# Substitutions in a nanobody against an HPr domain-containing protein

Target, an HPr domain-containing protein from Eubacteriales: MHKLKICFRQPEDITEFVDIVNQFEYDVDLKSGKNIVDAKSLLGVIAISKADGVELVIHSDECQELLDRLQSYARDRKIA

Starting nanobody, numbered sequentially along the chain: QVQLVESGGGLVQAGGSLRLSCAASGFTSDELLVRWYRQAPGKEREWVAAIFWIVGSTYYADSVKGRFTISRDNAKNTVYLQMNSLKPEDTAVYYCNVREFVGGRLINDYWGQGTQVTVSA

In silico complex, binder last:
Amino acid sequence: MHKLKICFRQPEDITEFVDIVNQFEYDVDLKSGKNIVDAKSLLGVIAISKADGVELVIHSDECQELLDRLQSYARDRKIA
Amino acid sequence: QVQLVESGGGLVQAGGSLRLSCAASGFTSDELLVRWYRQAPGKEREWVAAIFWIVGSTYYADSVKGRFTISRDNAKNTVYLQMNSLKPEDTAVYYCNVREFVGGRLINDYWGQGTQVTVSA
């Protein structure tokens, strides 16, 4: 099980993220506090996307390809 | 059939307000991302604002935050862009764009014809 903090800066980040996650067979969730949504559900991801501290939870030990593809959504310092 | 009709553009003095409308109908999915873009003469098209139709979450470019508000009216199938405190730099053709998704996958990408907004000094 892998965890990664993520943020969505623009609406296309959300739609592209969901598309990427849907290419993998293992379960992937997004978590923010008490809320958990299926990361393969566009409506679920939209609903949680504005929360601070959104955390990706990957239910696989062998997930490096997914992690590599999601690097652009990893929580980064804001750049002007 | 899918229809996407923009309106509300015009000429306004700096400091004034306009409300743009994008009437969007005929879509088969509720998974819609509605966006406003603008293009000034000699410049590349730039994103302005967006709203996810069902959830209602909104996004804004930094250049318009606090001045522009995107909203929707379910009864009229219409998305609005309320533009306040307009500046000459906001002069552009404004385009409505709708991306339609099914099961999280993009299936259609529609553009309006554009509406001219001109802000005089």

The structures here were modelled, not measured, so read every effect on binding as a prediction.

1. Binding was evaluated for D30S+I54L+V55T, which was predicted to hurt it. In the starting design, CDR2 residues Ile54 and Val55 lay against target Leu43 and Ile46, respectively, while Asp30 in CDR1 had no stable partner. The variant could not be placed reliably on the target. Reshaping one nonpolar side chain and adding a hydroxyl to its neighbor may have spoiled the fit to this hydrophobic patch. The starting design remained the running best.

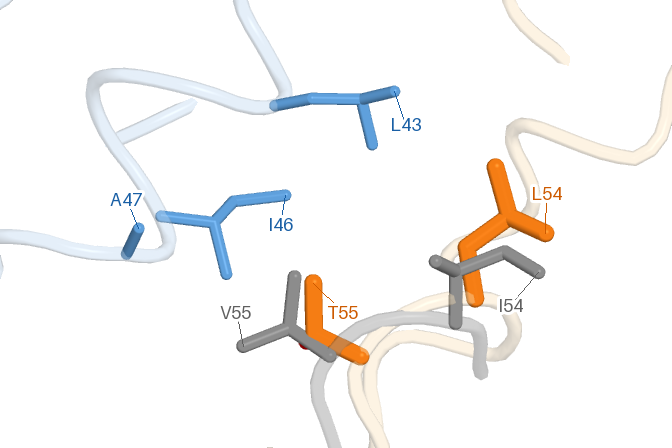
V55T and I54L near target Leu43, Ile46 and Ala47, with old side chains gray, new ones orange and target residues blue. Each close-up shows one of several predicted models, with close polar atoms joined by dashes; the text follows the consensus of the predictions, so the two can differ.

2. For binding to the target, R99N+F101L+L106R in CDR3 was predicted to be beneficial. Leu101 preserved the contacts of Phe101 with target Thr15 and Leu42. Asn99 gave up the faint contact of Arg99 with target Glu12, but Arg106 reached that glutamate, where Leu106 had held nothing steadily. Binder Val55 also gained target Leu43. The positive charge may have been better placed at 106, though no substitution was tested alone. All three were carried forward.

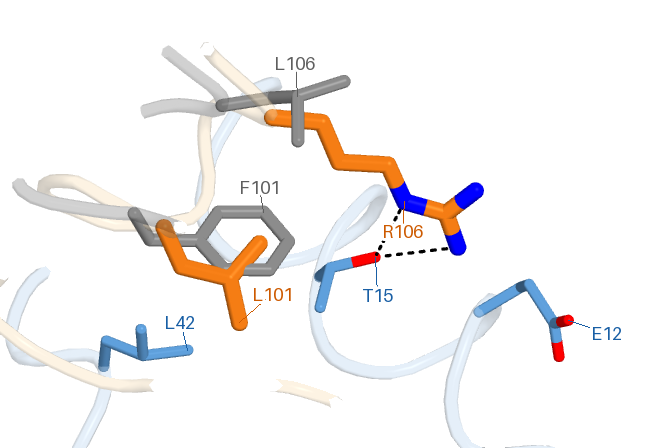
F101L and L106R with target Glu12, Thr15 and Leu42.

3. The affinity prediction for L33F+T58Q was a steep decline from the running best. Leu33 in CDR1 had rested on target Pro11, and Thr58 in CDR2 had hydrogen-bonded through its backbone to target Lys50. No trustworthy complex emerged for the variant. A backbone bond does not require threonine, so crowding by the phenyl ring near Pro11 was a plausible cause, although glutamine could also have contributed. Neither was kept.

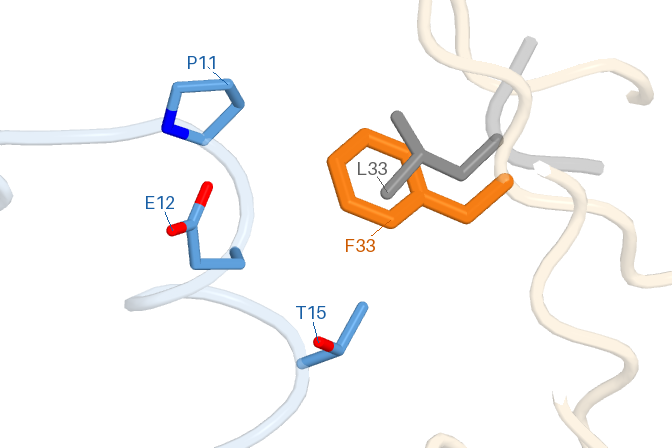
L33F beside target Pro11, Glu12 and Thr15.

4. The variant R35M+V55K+S57T had a strongly unfavorable computed effect on binding. Arg35 in CDR1 had formed a salt bridge with target Glu12, Val55 had sat against target Leu43, Ile46 and Ala47, and Ser57 had grazed Ile46. The variant's binding position was uncertain. Methionine could not keep the salt bridge, and lysine would bring a charge to a nonpolar surface, where shedding water is costly. The set was discarded.

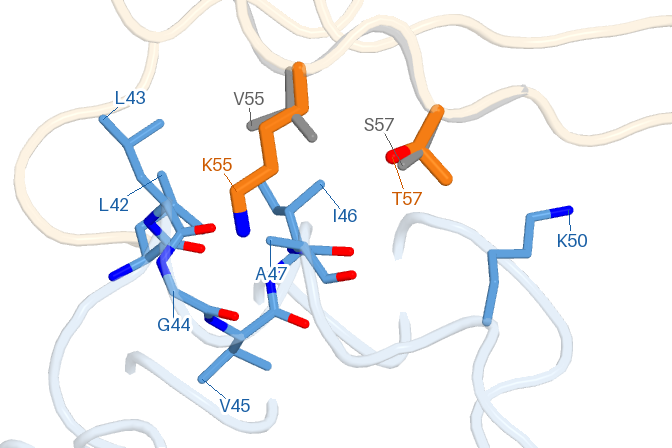
V55K and S57T, laid onto the earlier design's pose, near target Leu43, Ile46, Ala47 and Lys50.

5. With R35I+G104N in place, predicted binding rose. Ile35 traded the salt bridge with target Glu12 for nonpolar contact with target Pro11. In CDR3, where Gly104 had only skimmed the surface, Asn104 met target Val18 and hydrogen-bonded to the backbone of target Lys40. The nanobody framework joined in: Tyr37 hydrogen-bonded to Glu12, and Trp47 lay against target Gln10 and Pro11. Binder Glu31 lost target Leu42 and Leu43, and binder Phe52 lost Pro11. The salt bridge was thus dispensable here, perhaps because Glu12 found another partner. This became the running best.

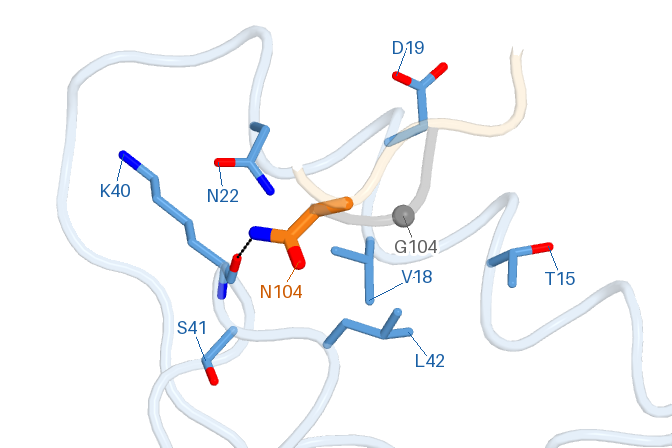
G104N among target Val18, Asp19, Lys40, Ser41 and Leu42.

6. Binding was evaluated for L33F+F52Q+S57F, which was predicted to hurt it badly. Phe52 in CDR2 had covered target Ile14, Thr15 and Ile46, with Leu33 on target Pro11 and Ser57 just reaching Ile46. Modelling produced no dependable arrangement for the variant. Glutamine offered a polar amide to a largely hydrophobic surface, while the new rings at 33 and 57 needed extra room. Any of these could have mattered, and all were dropped.

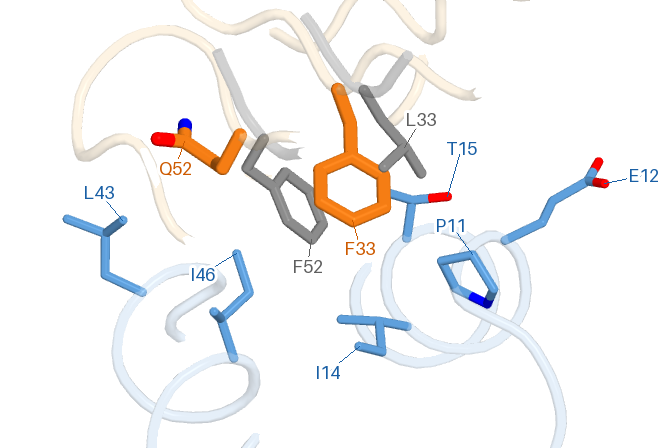
L33F and F52Q near target Pro11, Ile14, Thr15 and Ile46.

7. For binding to the target, F52L+T58F was predicted to be highly detrimental. The positions had supplied a ring against target Ile14, Thr15 and Ile46 and a backbone bond to target Lys50. Whether those contacts survived was unclear, because the variant could not be positioned with confidence. Leucine is nonpolar but lacks a flat face, and replacing the β-branched Thr58 might have disturbed CDR2. The running best stood.

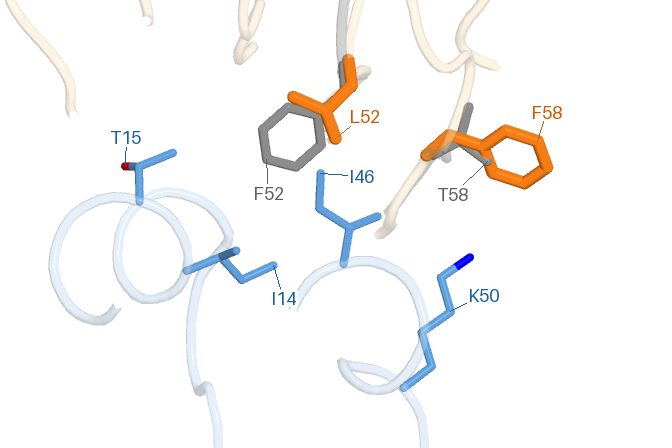
F52L and T58F, laid onto the earlier design's pose, with target Ile14, Thr15, Ile46 and Lys50.

8. Predicted affinity for Y59A+N104G+R105N fell far below that of the running best. Tyr59 in CDR2 had lain against target Ile14 and Lys50 and hydrogen-bonded to target Ser49. Asn104 had engaged target Val18 and the Lys40 backbone, and Arg105 in CDR3 had formed a salt bridge with target Asp19. Removing a ring, an amide and a charge together probably weakened both loops' hold, and no credible complex was found. The variant was set aside.

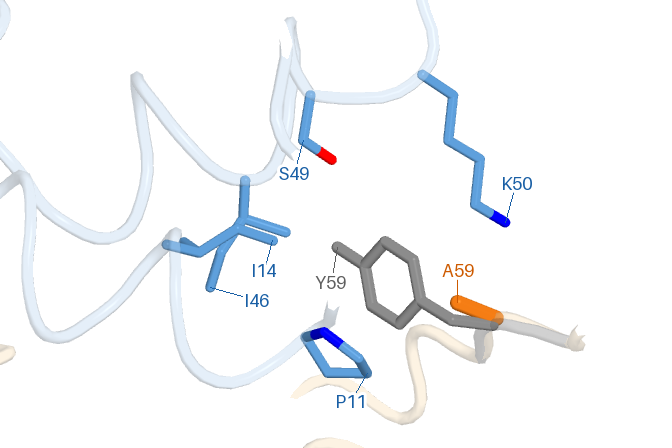
Y59A, laid onto the earlier design's pose, with target Pro11, Ile14, Ile46, Ser49 and Lys50.

9. S57M had a favorable computed effect on binding. Ser57 in CDR2 had scarcely reached target Ile46, whereas Met57 settled against both Ile46 and target Lys50. A long, flexible, nonpolar side chain suits such a spot, since it can follow an isoleucine and the hydrocarbon stem of a lysine. As the only substitution, it could take the credit, and it entered the running best.

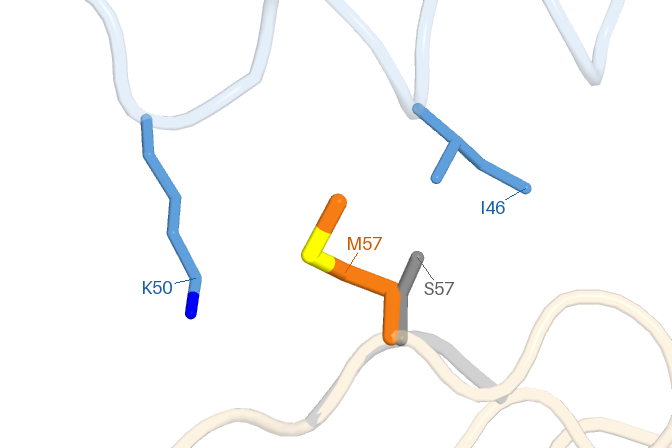
S57M with target Ile46 and Lys50.

10. With F52A+R105V+N108P in place, predicted binding stayed about level. Ala52 kept target Ile46 but lost Ile14 and Thr15, and Val105 reduced the salt bridge with target Asp19 to a glancing contact. Position 108 in CDR3 had no steady partner either way. Binder Asn104 also lost its hold on target Val18 and the Lys40 and Leu42 backbones. New contacts may have compensated: binder Glu31, Tyr37 and Asn99 lay against target Leu42, Glu12 and Thr15, respectively. Neither Phe52 nor Arg105 was indispensable in this combination, but the variant was not adopted.

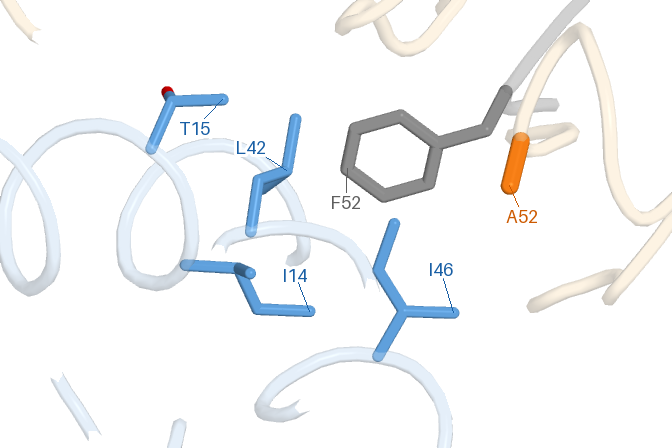
F52A with target Ile14, Thr15, Leu42 and Ile46.

11. Binding was evaluated for I107V, which was predicted neither to help nor to hurt it. Neither isoleucine nor valine at this CDR3 position made a lasting contact with the target, so trimming one carbon presumably changed little. The running best kept Ile107.

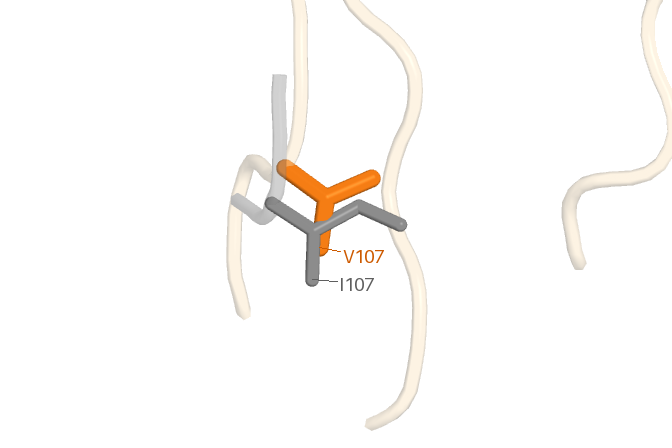
I107V, with no target residue close enough to be drawn.

12. For binding to the target, L33F+F52Y+R105K was predicted to be severely detrimental. The original residues had engaged target Pro11, the surface around Ile14 and Ile46, and Asp19, respectively, but the variant had no well-defined placement. Tyrosine added a hydroxyl near nonpolar residues, and lysine kept the charge without arginine's broad hydrogen-bonding group. L33F had now appeared in three much poorer variants, making it suspect, though never in isolation. Nothing was retained.

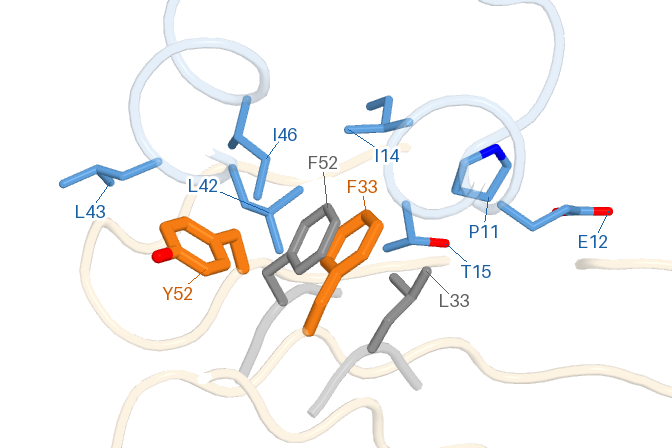
F52Y and L33F near target Pro11, Ile14, Thr15 and Ile46.

13. The affinity prediction for T58Y+Y59F+R105K was a large decline from the running best. Tyr58 preserved the backbone bond to target Lys50. Phe59 stayed against target Ile14 and Lys50 but, lacking a hydroxyl, lost its hydrogen bond and contact with target Ser49. Lys105 touched target Asp19 without forming the salt bridge, and binder Ile35 lost contact with target Glu12. Since a variant with Val105 had been tolerated, the missing hydroxyl was the likelier explanation, though Tyr58 could not be excluded. The variant was rejected.

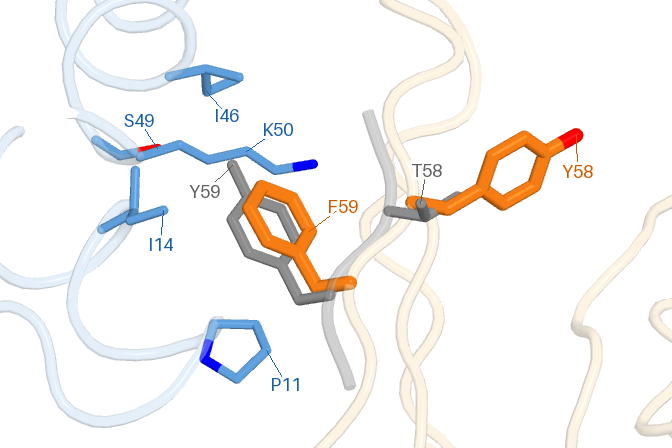
Y59F and T58Y with target Pro11, Ile14, Ile46, Ser49 and Lys50.

14. L33P had an unfavorable computed effect on binding. Leu33 had rested on target Pro11, whereas Pro33 met target Thr15 instead. Binder Arg106 gained a salt bridge with target Glu12, and binder Asn104 lost contact with target Leu42. The new salt bridge evidently did not make up for uncovering Pro11, or for any strain that proline placed on the CDR1 backbone. Leu33 stayed.

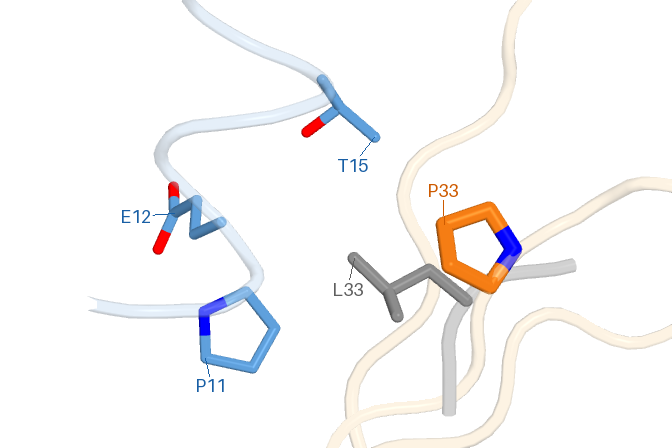
L33P with target Pro11, Glu12 and Thr15.

15. With D30S in place, predicted binding was essentially unchanged. Neither Asp30 nor Ser30 engaged the target consistently, so the charge here appeared unimportant. This also suggested that the decline in variant 1 came from its CDR2 substitutions. The running best was unaltered.

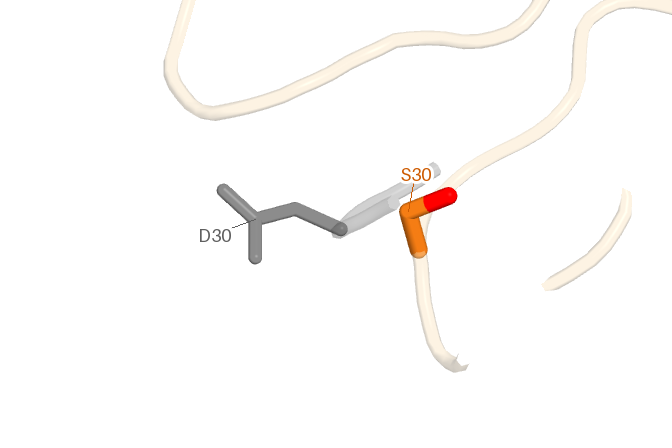
D30S, with no target residue close enough to be drawn.

16. Binding was evaluated for D30S+N99K+I107V, which was predicted to help it. Lys99 reached target Glu12, where Asn99 had lacked a steady partner, while positions 30 and 107 remained out of contact. Binder Glu31 and Phe52 gained target Leu42, and binder Leu33 gained target Thr15. Binder Ile35 lost target Pro11, and binder Asn104 lost target Val18 and its bond to the Lys40 backbone. D30S and I107V had each been neutral alone, pointing to N99K as the probable source of the gain. Its charge suited the glutamate, although no salt bridge was seen. All three were carried forward.

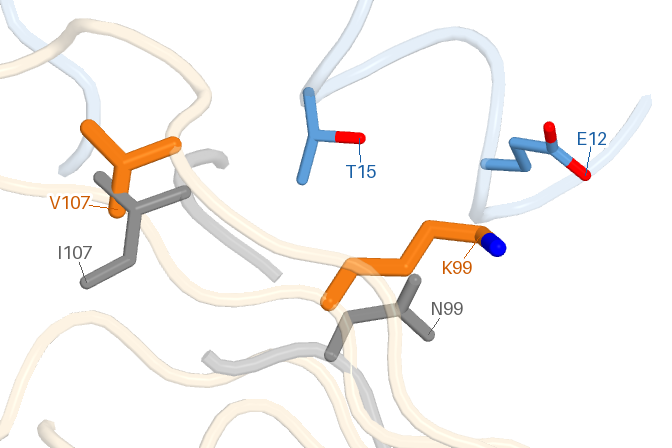
N99K and I107V, with target Glu12 and Thr15.

17. For binding to the target, I54W+Y59F+R106D was predicted to be strongly detrimental. Trp54 shifted from target Leu43 to Leu42 and Ile46. Phe59 kept target Ile14 and Lys50 but lost Pro11, Ile79 and the hydrogen bond to Ser49. Arg106 had by now lain along target Thr15, Glu16 and Asp19, with a salt bridge to Glu16 and a backbone bond to Asp19. Asp106 held none of these, probably repelled by the acidic helix. Binder Val55 gained Leu43, but the contacts newly gained by binder Glu31, Leu33 and Phe52 in variant 16 disappeared. The set was not kept.

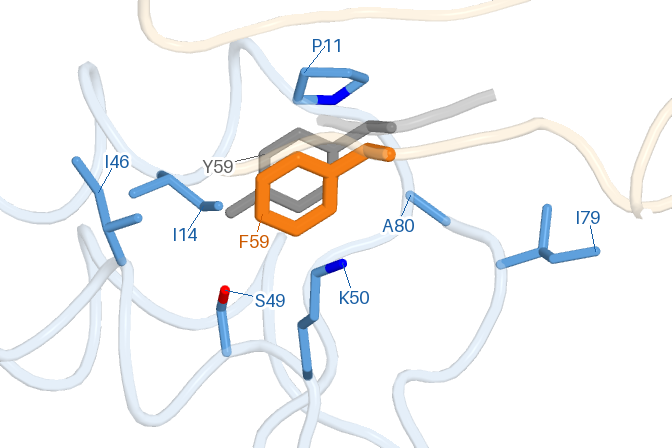
Y59F with target Pro11, Ile14, Ser49, Lys50 and Ile79.

18. Predicted affinity for L33V+I35Y+V55M dropped sharply from the running best. Leu33 had spanned target Pro11 and Thr15, Ile35 had brushed target Glu12, and Val55 had lain on target Ile46. The variant yielded no reliable complex. Valine may have been too short at 33, and tyrosine or methionine too large for their sites, but the effects could not be separated. These substitutions were discarded.

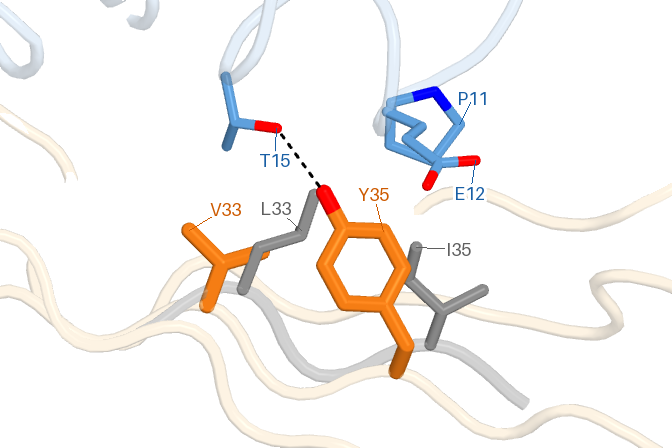
L33V and I35Y near target Pro11, Glu12 and Thr15.

The overall best was variant 16, which carried D30S+R35I+S57M+R99K+F101L+G104N+L106R+I107V relative to the start. It had a confidently modelled interface and was predicted to bind far better than the starting design.

Final sequence: QVQLVESGGGLVQAGGSLRLSCAASGFTSSELLVIWYRQAPGKEREWVAAIFWIVGMTYYADSVKGRFTISRDNAKNTVYLQMNSLKPEDTAVYYCNVKELVGNRRVNDYWGQGTQVTVSA

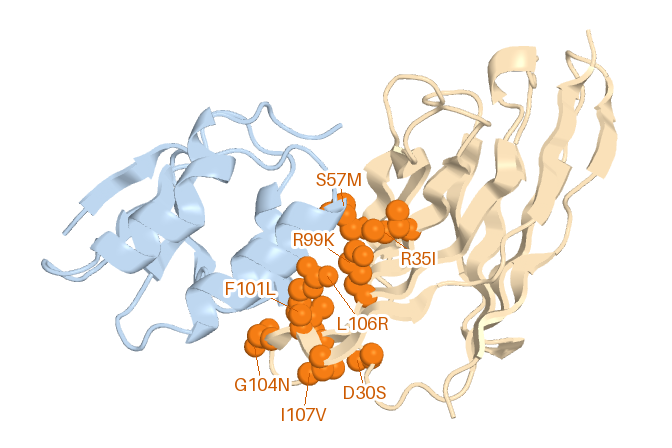
The final complex, with the target pale blue, the binder pale orange and the side chains that differ from the start as orange spheres.

The predictions favored nonpolar cover for target Pro11, Ile14, Leu42, Leu43 and Ile46. The binder supplied it with Leu33, Trp47 and Ala50 around Pro11, Phe52 across Ile14, Leu42 and Ile46, Ile54 and Val55 on Leu43 and Ile46, and Leu101 on Leu42. The clearest single gain came from a flexible nonpolar residue, Met57, reaching Ile46 and Lys50. Nearby, the models favored tyrosine at binder position 59, which combined broad ring contact with a hydrogen bond to target Ser49.

Along the target's acidic helix, the favored partners were basic or hydrogen-bonding: binder Lys99 and Tyr37 at Glu12, Arg106 at Glu16, and Arg105 at Asp19. A salt bridge was not always needed, as the replacement of binder Arg35 showed. Binder Asn104 added a hydrogen bond to the backbone of target Leu42, while binder positions 30 and 107 mattered little.

The predictions disfavored proline at binder position 33. With less certainty, because the substitutions came in groups, they also disfavored phenylalanine or valine at 33, polar, charged or longer side chains at 55, loss of the hydroxyl at 59, and a negative charge at 106.